A phenylalanine on a strand of the target, an Escherichia coli glycosyltransferase, lay near the middle of the binding site, among nonpolar side chains and accessible backbone groups. The sequence shown may represent a single domain of the enzyme.

Target sequence: MSQLNDSDIILFEYNFHYQNIRSKNTLDIAFGIDRNFLFGCGVAIASILLNNREISCEFHVFTDYISDKDKLYFSDLAKQYNSRIKIYVINCHKLKSLPSTKN

Starting minibinder, 85 residues: MSEDDDLFVIPISQAFAKGRKEPVPVVLRRGKREIRATFLPKDEDDDNFLELSNLPLEVQNVLFRRIGAPPLKSPGDGKADVRVP

In silico complex, binder last:
């Protein structure tokens, strides 16, 4: 069986952050969500930033699609909260061909 | 740098969408770390097919490698515990 390559799974990566140096105590927070929940994911991110101000966070959102409107939304969010947000677009066709990715 | 508390996989599962029409405050725990968040319920009845903890372990570890996190030994090891206060 062939080895699973990163480029087979992750199609695109979009980085939304400002000149914000990642501290060594930064908590990585990962979401896996379809495109229909990108707004709700942003609400969750904002709530985390507002309710946990003492924690340095970096957000990683894995999704099946991101529109230009969604990109602006996450860009504005990262700017407003001076936060690090990374969006990864996943190859859903590849995932659906694997045995354990069914709904 | 280790498997401890430095990565939270957020389980935005269909369980919060079922029977909920309002934002839900939650407490997320993993190891000794705790964070507070608010989830919007999903408006559709569909399962989130991209819930990270439900993906094959090999796939989860590809994703974790990209973000710089250590590999998991079993599916779901990175998942934060969700409590509604």
């Amino acid at each position: 069986m062939s080895q699973l390559n990163d480029s087979d799974i992750i199609l695109f990566e979009y980085n939304f952050h400002y000149q914000n140096i990642r501290s060594k105590n930064t908590l990585d927070i990962a979401f896996g969500i379809d495109r229909n929940f990108l707004f709700g994911c942003g609400v969750a991110i904002a709530s985390i930033l507002l309710n946990n101000r003492e924690i340095s966070c970096e957000f990683h959102v894995f999704t099946d699609y991101i529109s230009d409107k969604d990109k602006l939304y996450f860009s504005d969010l990262a700017k407003q909260y001076n936060s690090r947000i990374k969006i990864y677009v996943i190859n859903c066709h590849k995932l659906k061909s694997l045995p354990s990715t069914k709904n | 740098m280790s498997e401890d508390d430095d990565l939270f996989v957020i389980p935005i599962s269909q369980a919060f969408a079922k029977g909920r029409k309002e934002p839900v405050p939650v407490v997320l725990r993993r190891g000794k770390r705790e964070i507070r968040a608010t989830f919007l319920p999903k408006d559709e009845d569909d399962d989130n097919f991209l819930e990270l903890s439900n993906l094959p372990l090999e796939v989860q570890n590809v994703l974790f490698r990209r973000i710089g996190a250590p590999p998991l030994k079993s599916p779901g090891d990175g998942k934060a515990d969700v409590r509604v206060p």

All structures and binding outcomes described here were computed, and no affinity measurement supports them. Each variant was made from, and compared with, the best design up to that point, termed the incumbent.

## Variant 1: L40Y

No effect on affinity was expected from L40Y. In a binder loop, L40 had rested against target helix residues F39 and V43, whereas the tyrosine reached only V43. This patch apparently tolerated a larger, more polar side chain without rewarding it. The starting design remained the incumbent.

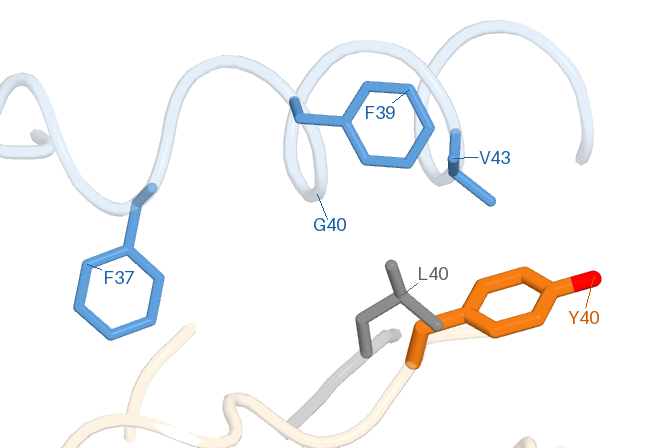
L40Y near target F39 and V43, with the old side chain in gray, the new one in orange and target residues in blue. These views use one predicted model apiece and draw its polar contacts as dashes; only those that persist from model to model count as bonds in the text.

## Variant 2: L50K

Following L50K, the binder was predicted to bind about as tightly as the incumbent. The loop leucine had contacted target I33, T63, D64 and C92. Lysine found no stable partner, and binder N48 lost its hydrogen bonds to the target backbone. New packing of binder F16 on target F37, and of binder F49 on target I33, may have compensated. The change was not retained.

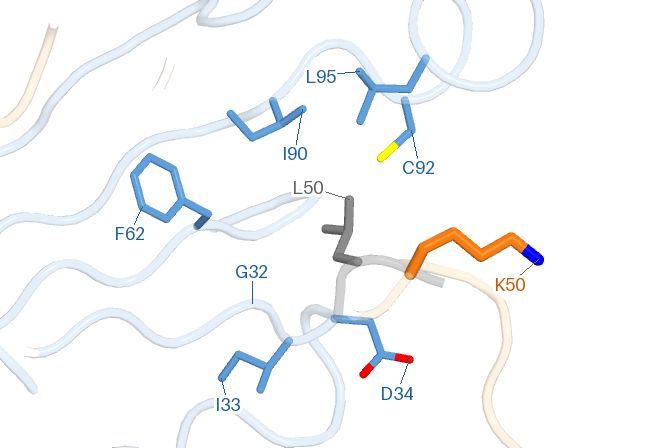
L50K beside target I33, F62 and C92.

## Variant 3: I35P and L55I

The predicted consequence of I35P with L55I was greatly weakened binding, and both were discarded. Binder I35, in the third strand, had packed against target I48 and N52, while loop residue L55 had lacked a lasting contact. The variant could not be placed reliably on the target. Proline has no backbone NH and may have distorted the strand, although its effect was not separated from that of L55I.

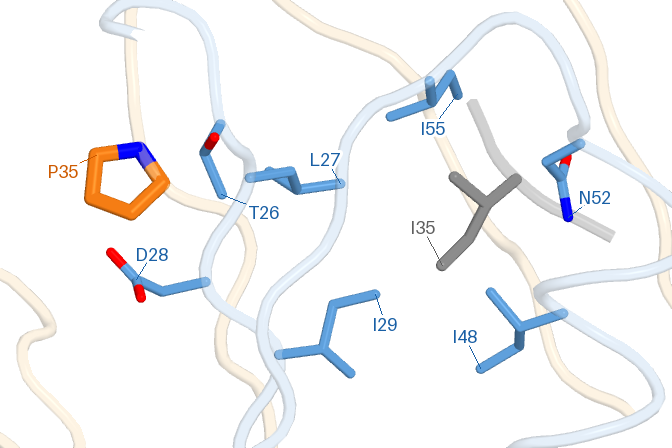
I35P near target L27, I48 and N52, with the variant superimposed on the earlier design's pose.

## Variant 4: T38V

The computed affinity of the T38V variant came out about even with the incumbent's. This third-strand position kept its backbone hydrogen bond to target S47, and valine added packing against the same residue. The threonine hydroxyl thus seemed dispensable, as befitted a bond made through the main chain. The incumbent stood.

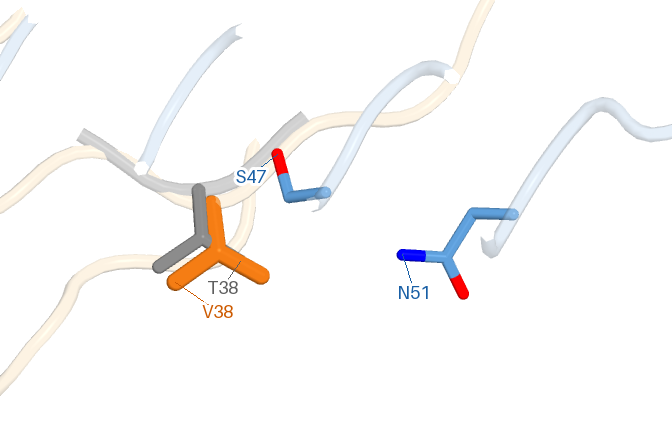
T38V beside target S47 and N51.

## Variant 5: E58Q

For E58Q, the predicted verdict on binding was neutral. In the binder's first helix, E58 had both touched target L4 and hydrogen-bonded to its backbone. Glutamine preserved only the packing, suggesting that neither the charge nor this bond near the target's N-terminus contributed much. Glutamate was kept.

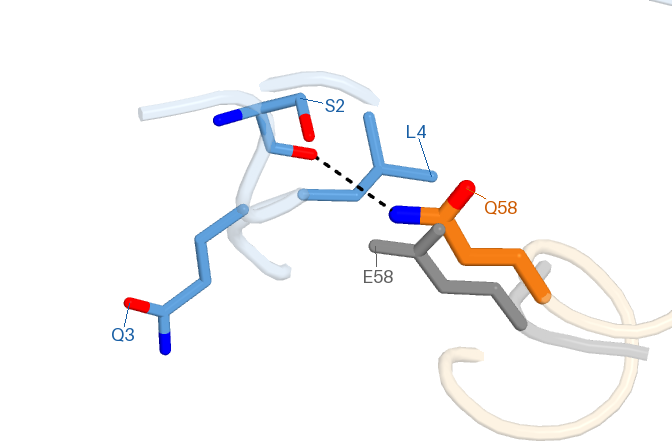
E58Q near target S2, Q3 and L4.

## Variant 6: I10A

I10A was expected to have no appreciable effect on affinity. Binder I10, just beyond the first strand, had lain against target I29 and F31. Alanine gave up I29 but still touched F31 and kept the backbone hydrogen bond with target A30. Main-chain pairing probably mattered more here than side-chain bulk. The change was not adopted.

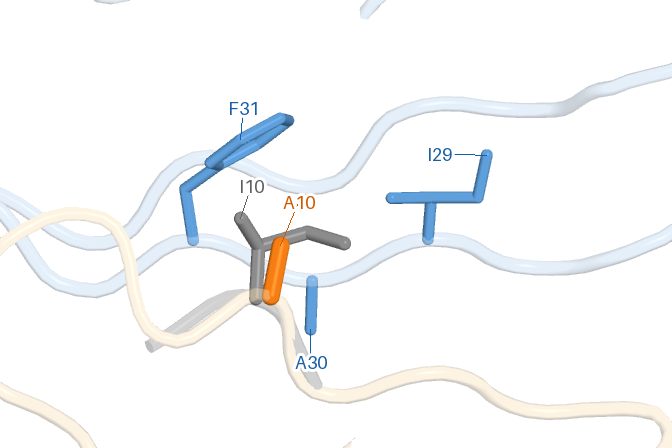
I10A against target I29, A30 and F31.

## Variant 7: I12V

Following I12V, the binder was predicted to bind more tightly, and this variant became the incumbent. The loop isoleucine had contacted target F31, I33 and F37, of which valine retained I33 and F37. Binder F16 now settled against target F37 and G40, and binder F49 left target C92 and gained a backbone hydrogen bond to target D34. The smaller side chain may have let neighboring loops seat better.

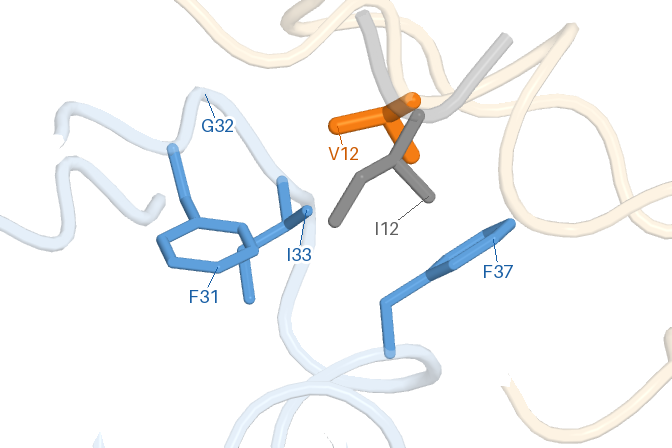
I12V among target F31, I33 and F37.

## Variant 8: V12L and F39Y

Weakened binding was the computed consequence of V12L with F39Y. Leucine extended the contacts of position 12 to target F31 and C41, but binder F16 withdrew from target F37 and G40. In the third strand, tyrosine lost the packing that binder F39 had made on target A44. Crowding by the leucine or a hydroxyl unsuited to a nonpolar patch could each have been responsible. Neither change was kept.

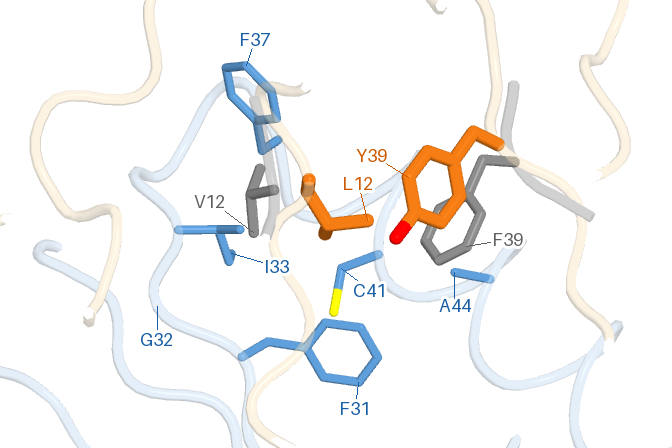
V12L and F39Y near target F31, F37, C41 and A44.

## Variant 9: K42V

Set against the incumbent, the K42V variant came out roughly level in predicted affinity. Binder K42, in a loop, had formed a salt bridge with target D34 in the starting design, but in the incumbent it only leaned on target F37. Valine did likewise, so a short hydrocarbon side chain appeared sufficient. Lysine remained.

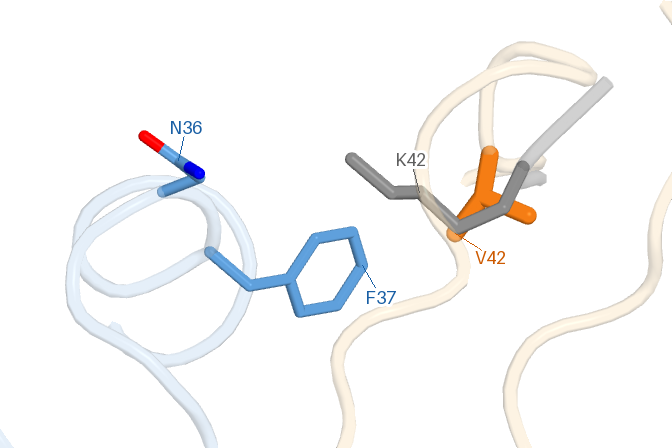
K42V beside target N36 and F37.

## Variant 10: D46T and L50I

The modelled binding verdict on D46T with L50I was neutral. Threonine lost the contact between binder loop residue 46 and target F37. Isoleucine at position 50 kept target T63 and C92, exchanged I33 and D64 for G32 and I90, and formed a backbone hydrogen bond with G32. Binder V12 and F16 also switched partners. The interface seemed to have rearranged without net gain, and the incumbent was unchanged.

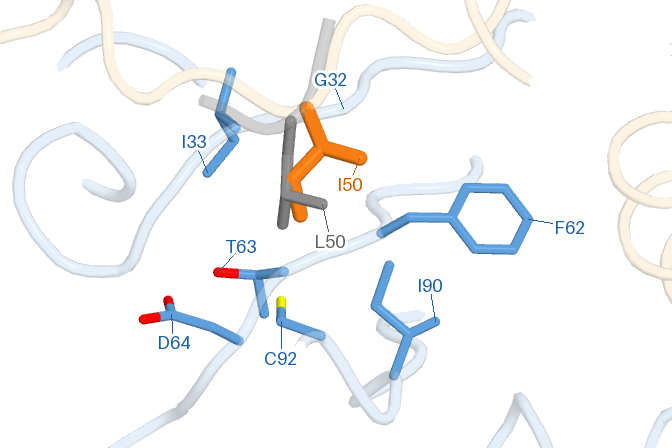
L50I among target G32, T63, I90 and C92.

## Variant 11: F49E and E51D

No real effect on affinity was predicted for F49E with E51D. Binder F49 had packed on target D34 and D64 and made a backbone hydrogen bond to D34, whereas glutamate merely grazed target K96. Position 51, in the same loop, only brushed target G32 before and after. The aromatic ring at position 49 was apparently not essential. The pair was set aside.

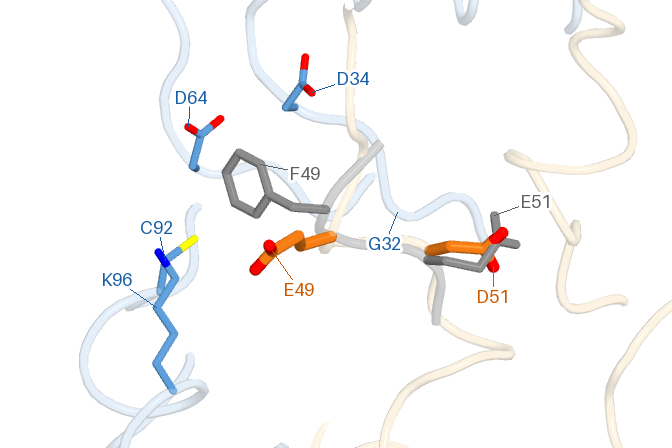
F49E and E51D near target G32, D34, D64 and K96.

## Variant 12: I10M

Following I10M, binding was expected to be about as tight as the incumbent's. Methionine preserved the contacts with target I29 and F31 and the backbone bond with A30, and also packed on A30, while binder F8 lost touch with target I29. Together with the alanine result, this suggested that binder position 10 accepted nonpolar side chains of quite different sizes. Isoleucine stayed.

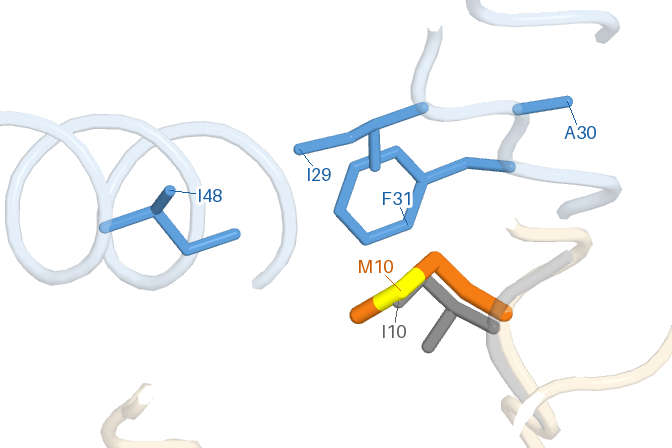
I10M against target I29, A30 and F31.

## Variant 13: V9W and R66M

The predicted consequence of V9W with R66M was weaker binding. First-strand position 9 scarcely reached target A30 as either valine or tryptophan. In the first helix, binder R66 had formed salt bridges with target D6 and E13. Methionine still packed on target I10 and Y88 but could not pair with those carboxylates. Lost charge complementarity was a plausible cause, though the bulky tryptophan may have contributed. Both changes were dropped.

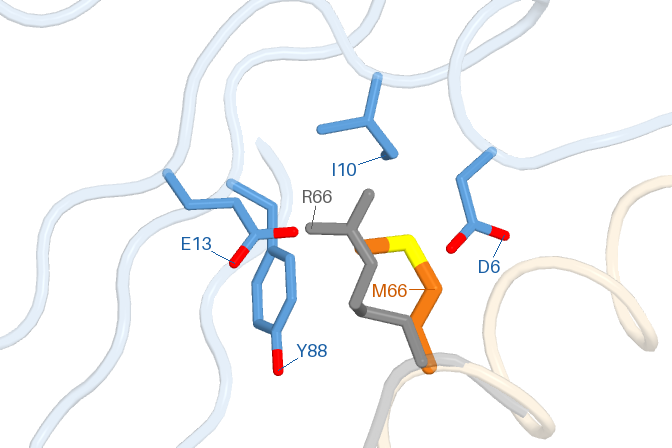
R66M near target D6, I10, E13 and Y88.

## Variant 14: E51K and P56S

The variant carrying E51K and P56S came out behind the incumbent in computed affinity and was not retained. Binder position 51 remained marginal to target G32 despite the charge reversal. Loop residue P56 had rested on target S100, whereas serine only skimmed target T101. Removing proline may have loosened the loop, but these modest contact differences did not clearly explain the outcome.

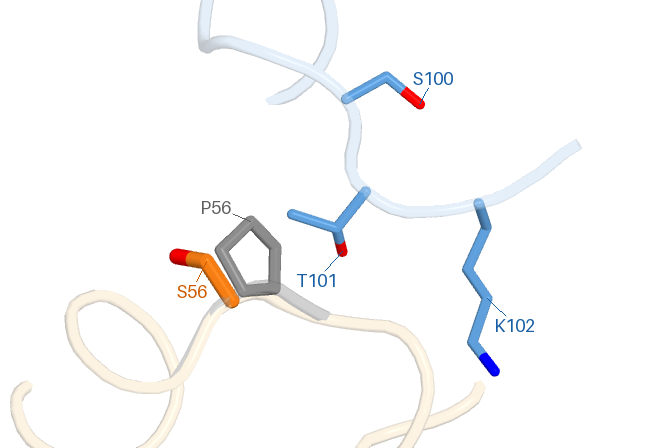
P56S near target S100, T101 and K102.

## Variant 15: D6S and F16Q

For D6S with F16Q, the predicted verdict was unfavorable. Binder position 6, just before the first strand, kept its backbone hydrogen bond with target D28. Glutamine at loop position 16 still touched target F37 but lost G40, and binder R33 and K42 lost their packing on target L27 and F37, respectively. A polar amide probably covered this surface less well than a phenyl ring, although neither change was tested alone. The incumbent was kept.

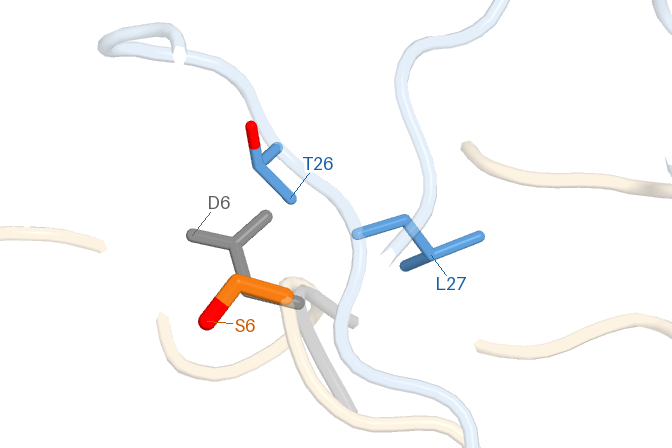
D6S near target T26 and L27.

## Variant 16: I35W and K42N

The expected effect of I35W with K42N on affinity was strongly detrimental, and neither was carried forward. Tryptophan at binder position 35 kept target L27 and N52 but exchanged I48 for I55, and binder R33 lost its hydrogen bond to the backbone of target N25. Asparagine at position 42 still contacted target F37. Since that position had tolerated valine, a poor fit of the large indole was the likelier, though unproven, explanation.

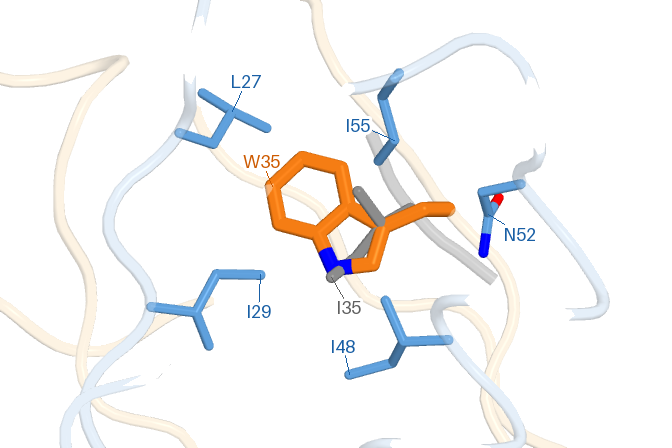
I35W among target L27, I48, N52 and I55.

## Variant 17: F8L and F49P

Following F8L and F49P, the binder was predicted to bind more tightly, and this variant became the incumbent. Leucine in the first strand kept the backbone bonds with target D28 and A30 and the packing on L27, but no longer reached I29. Proline gave up the contacts of binder F49 with target D34 and D64. Nearby, binder L50 gained target G32, while N48 lost several contacts. These mostly subtractive differences did not explain the gain. Proline may have stiffened the loop, but neither change could be credited alone.

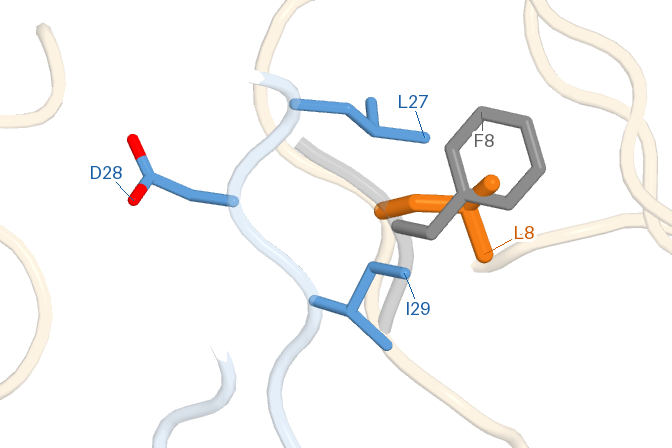
F8L beside target L27, D28 and I29.

## Variant 18: D46R

The computed consequence of D46R was essentially preserved binding. In the incumbent, binder loop residue D46 had no persistent target partner, and arginine only brushed target D34, N36 and F37. No salt bridge to D34 emerged, so the position probably remained too peripheral for its charge to matter. The change was not adopted.

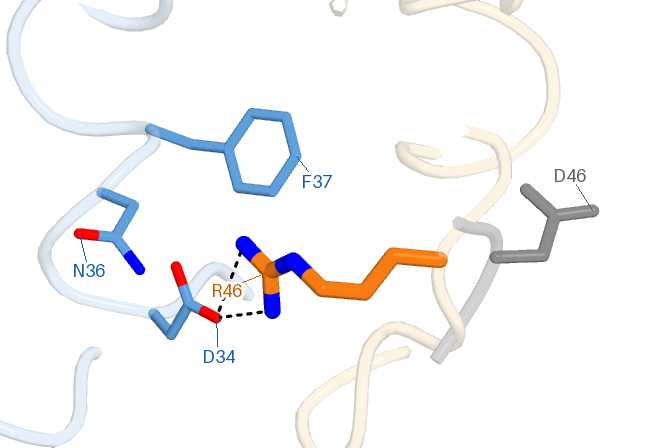
D46R near target D34, N36 and F37.

## Final design and target preferences

The best design overall was variant 17, which carried F8L, I12V and F49P. It was predicted to bind far better than the starting design, and its interface was modelled with confidence.

Final sequence: MSEDDDLLVIPVSQAFAKGRKEPVPVVLRRGKREIRATFLPKDEDDDNPLELSNLPLEVQNVLFRRIGAPPLKSPGDGKADVRVP

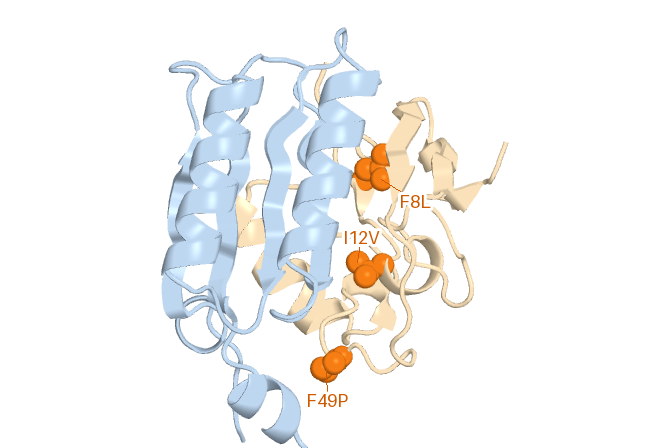
The final complex, with the target in pale blue, the binder in pale orange and side chains that differ from the start as orange spheres.

The predictions favored a binder that paired its backbone with the target strand at D28 and A30, through binder positions 6, 8 and 10, and covered the adjoining surface with moderately sized nonpolar side chains. Leucine served at binder position 8, against target L27, and valine was preferred to isoleucine at position 12, against target I33. Binder F16 covered target F37 and G40, I35 met target I48, and F39 met target A44. Binder L52 and L63 packed on target F62, and R66 supplied a positive charge for target E13, although positions 52 and 63 were never varied.

Binder positions 10, 38, 40, 42, 46, 50 and 58 tolerated substitution without predicted gain, and position 49 did not need an aromatic ring. The models argued most strongly against proline or tryptophan at position 35. They also cautioned against enlarging position 12, adding polarity at 16 or 39, replacing P56 and removing the charge at 66, though each of these cautions rested on a paired change. Overall, the predictions favored intact backbone pairing and a close nonpolar fit over added bulk or additional contacts.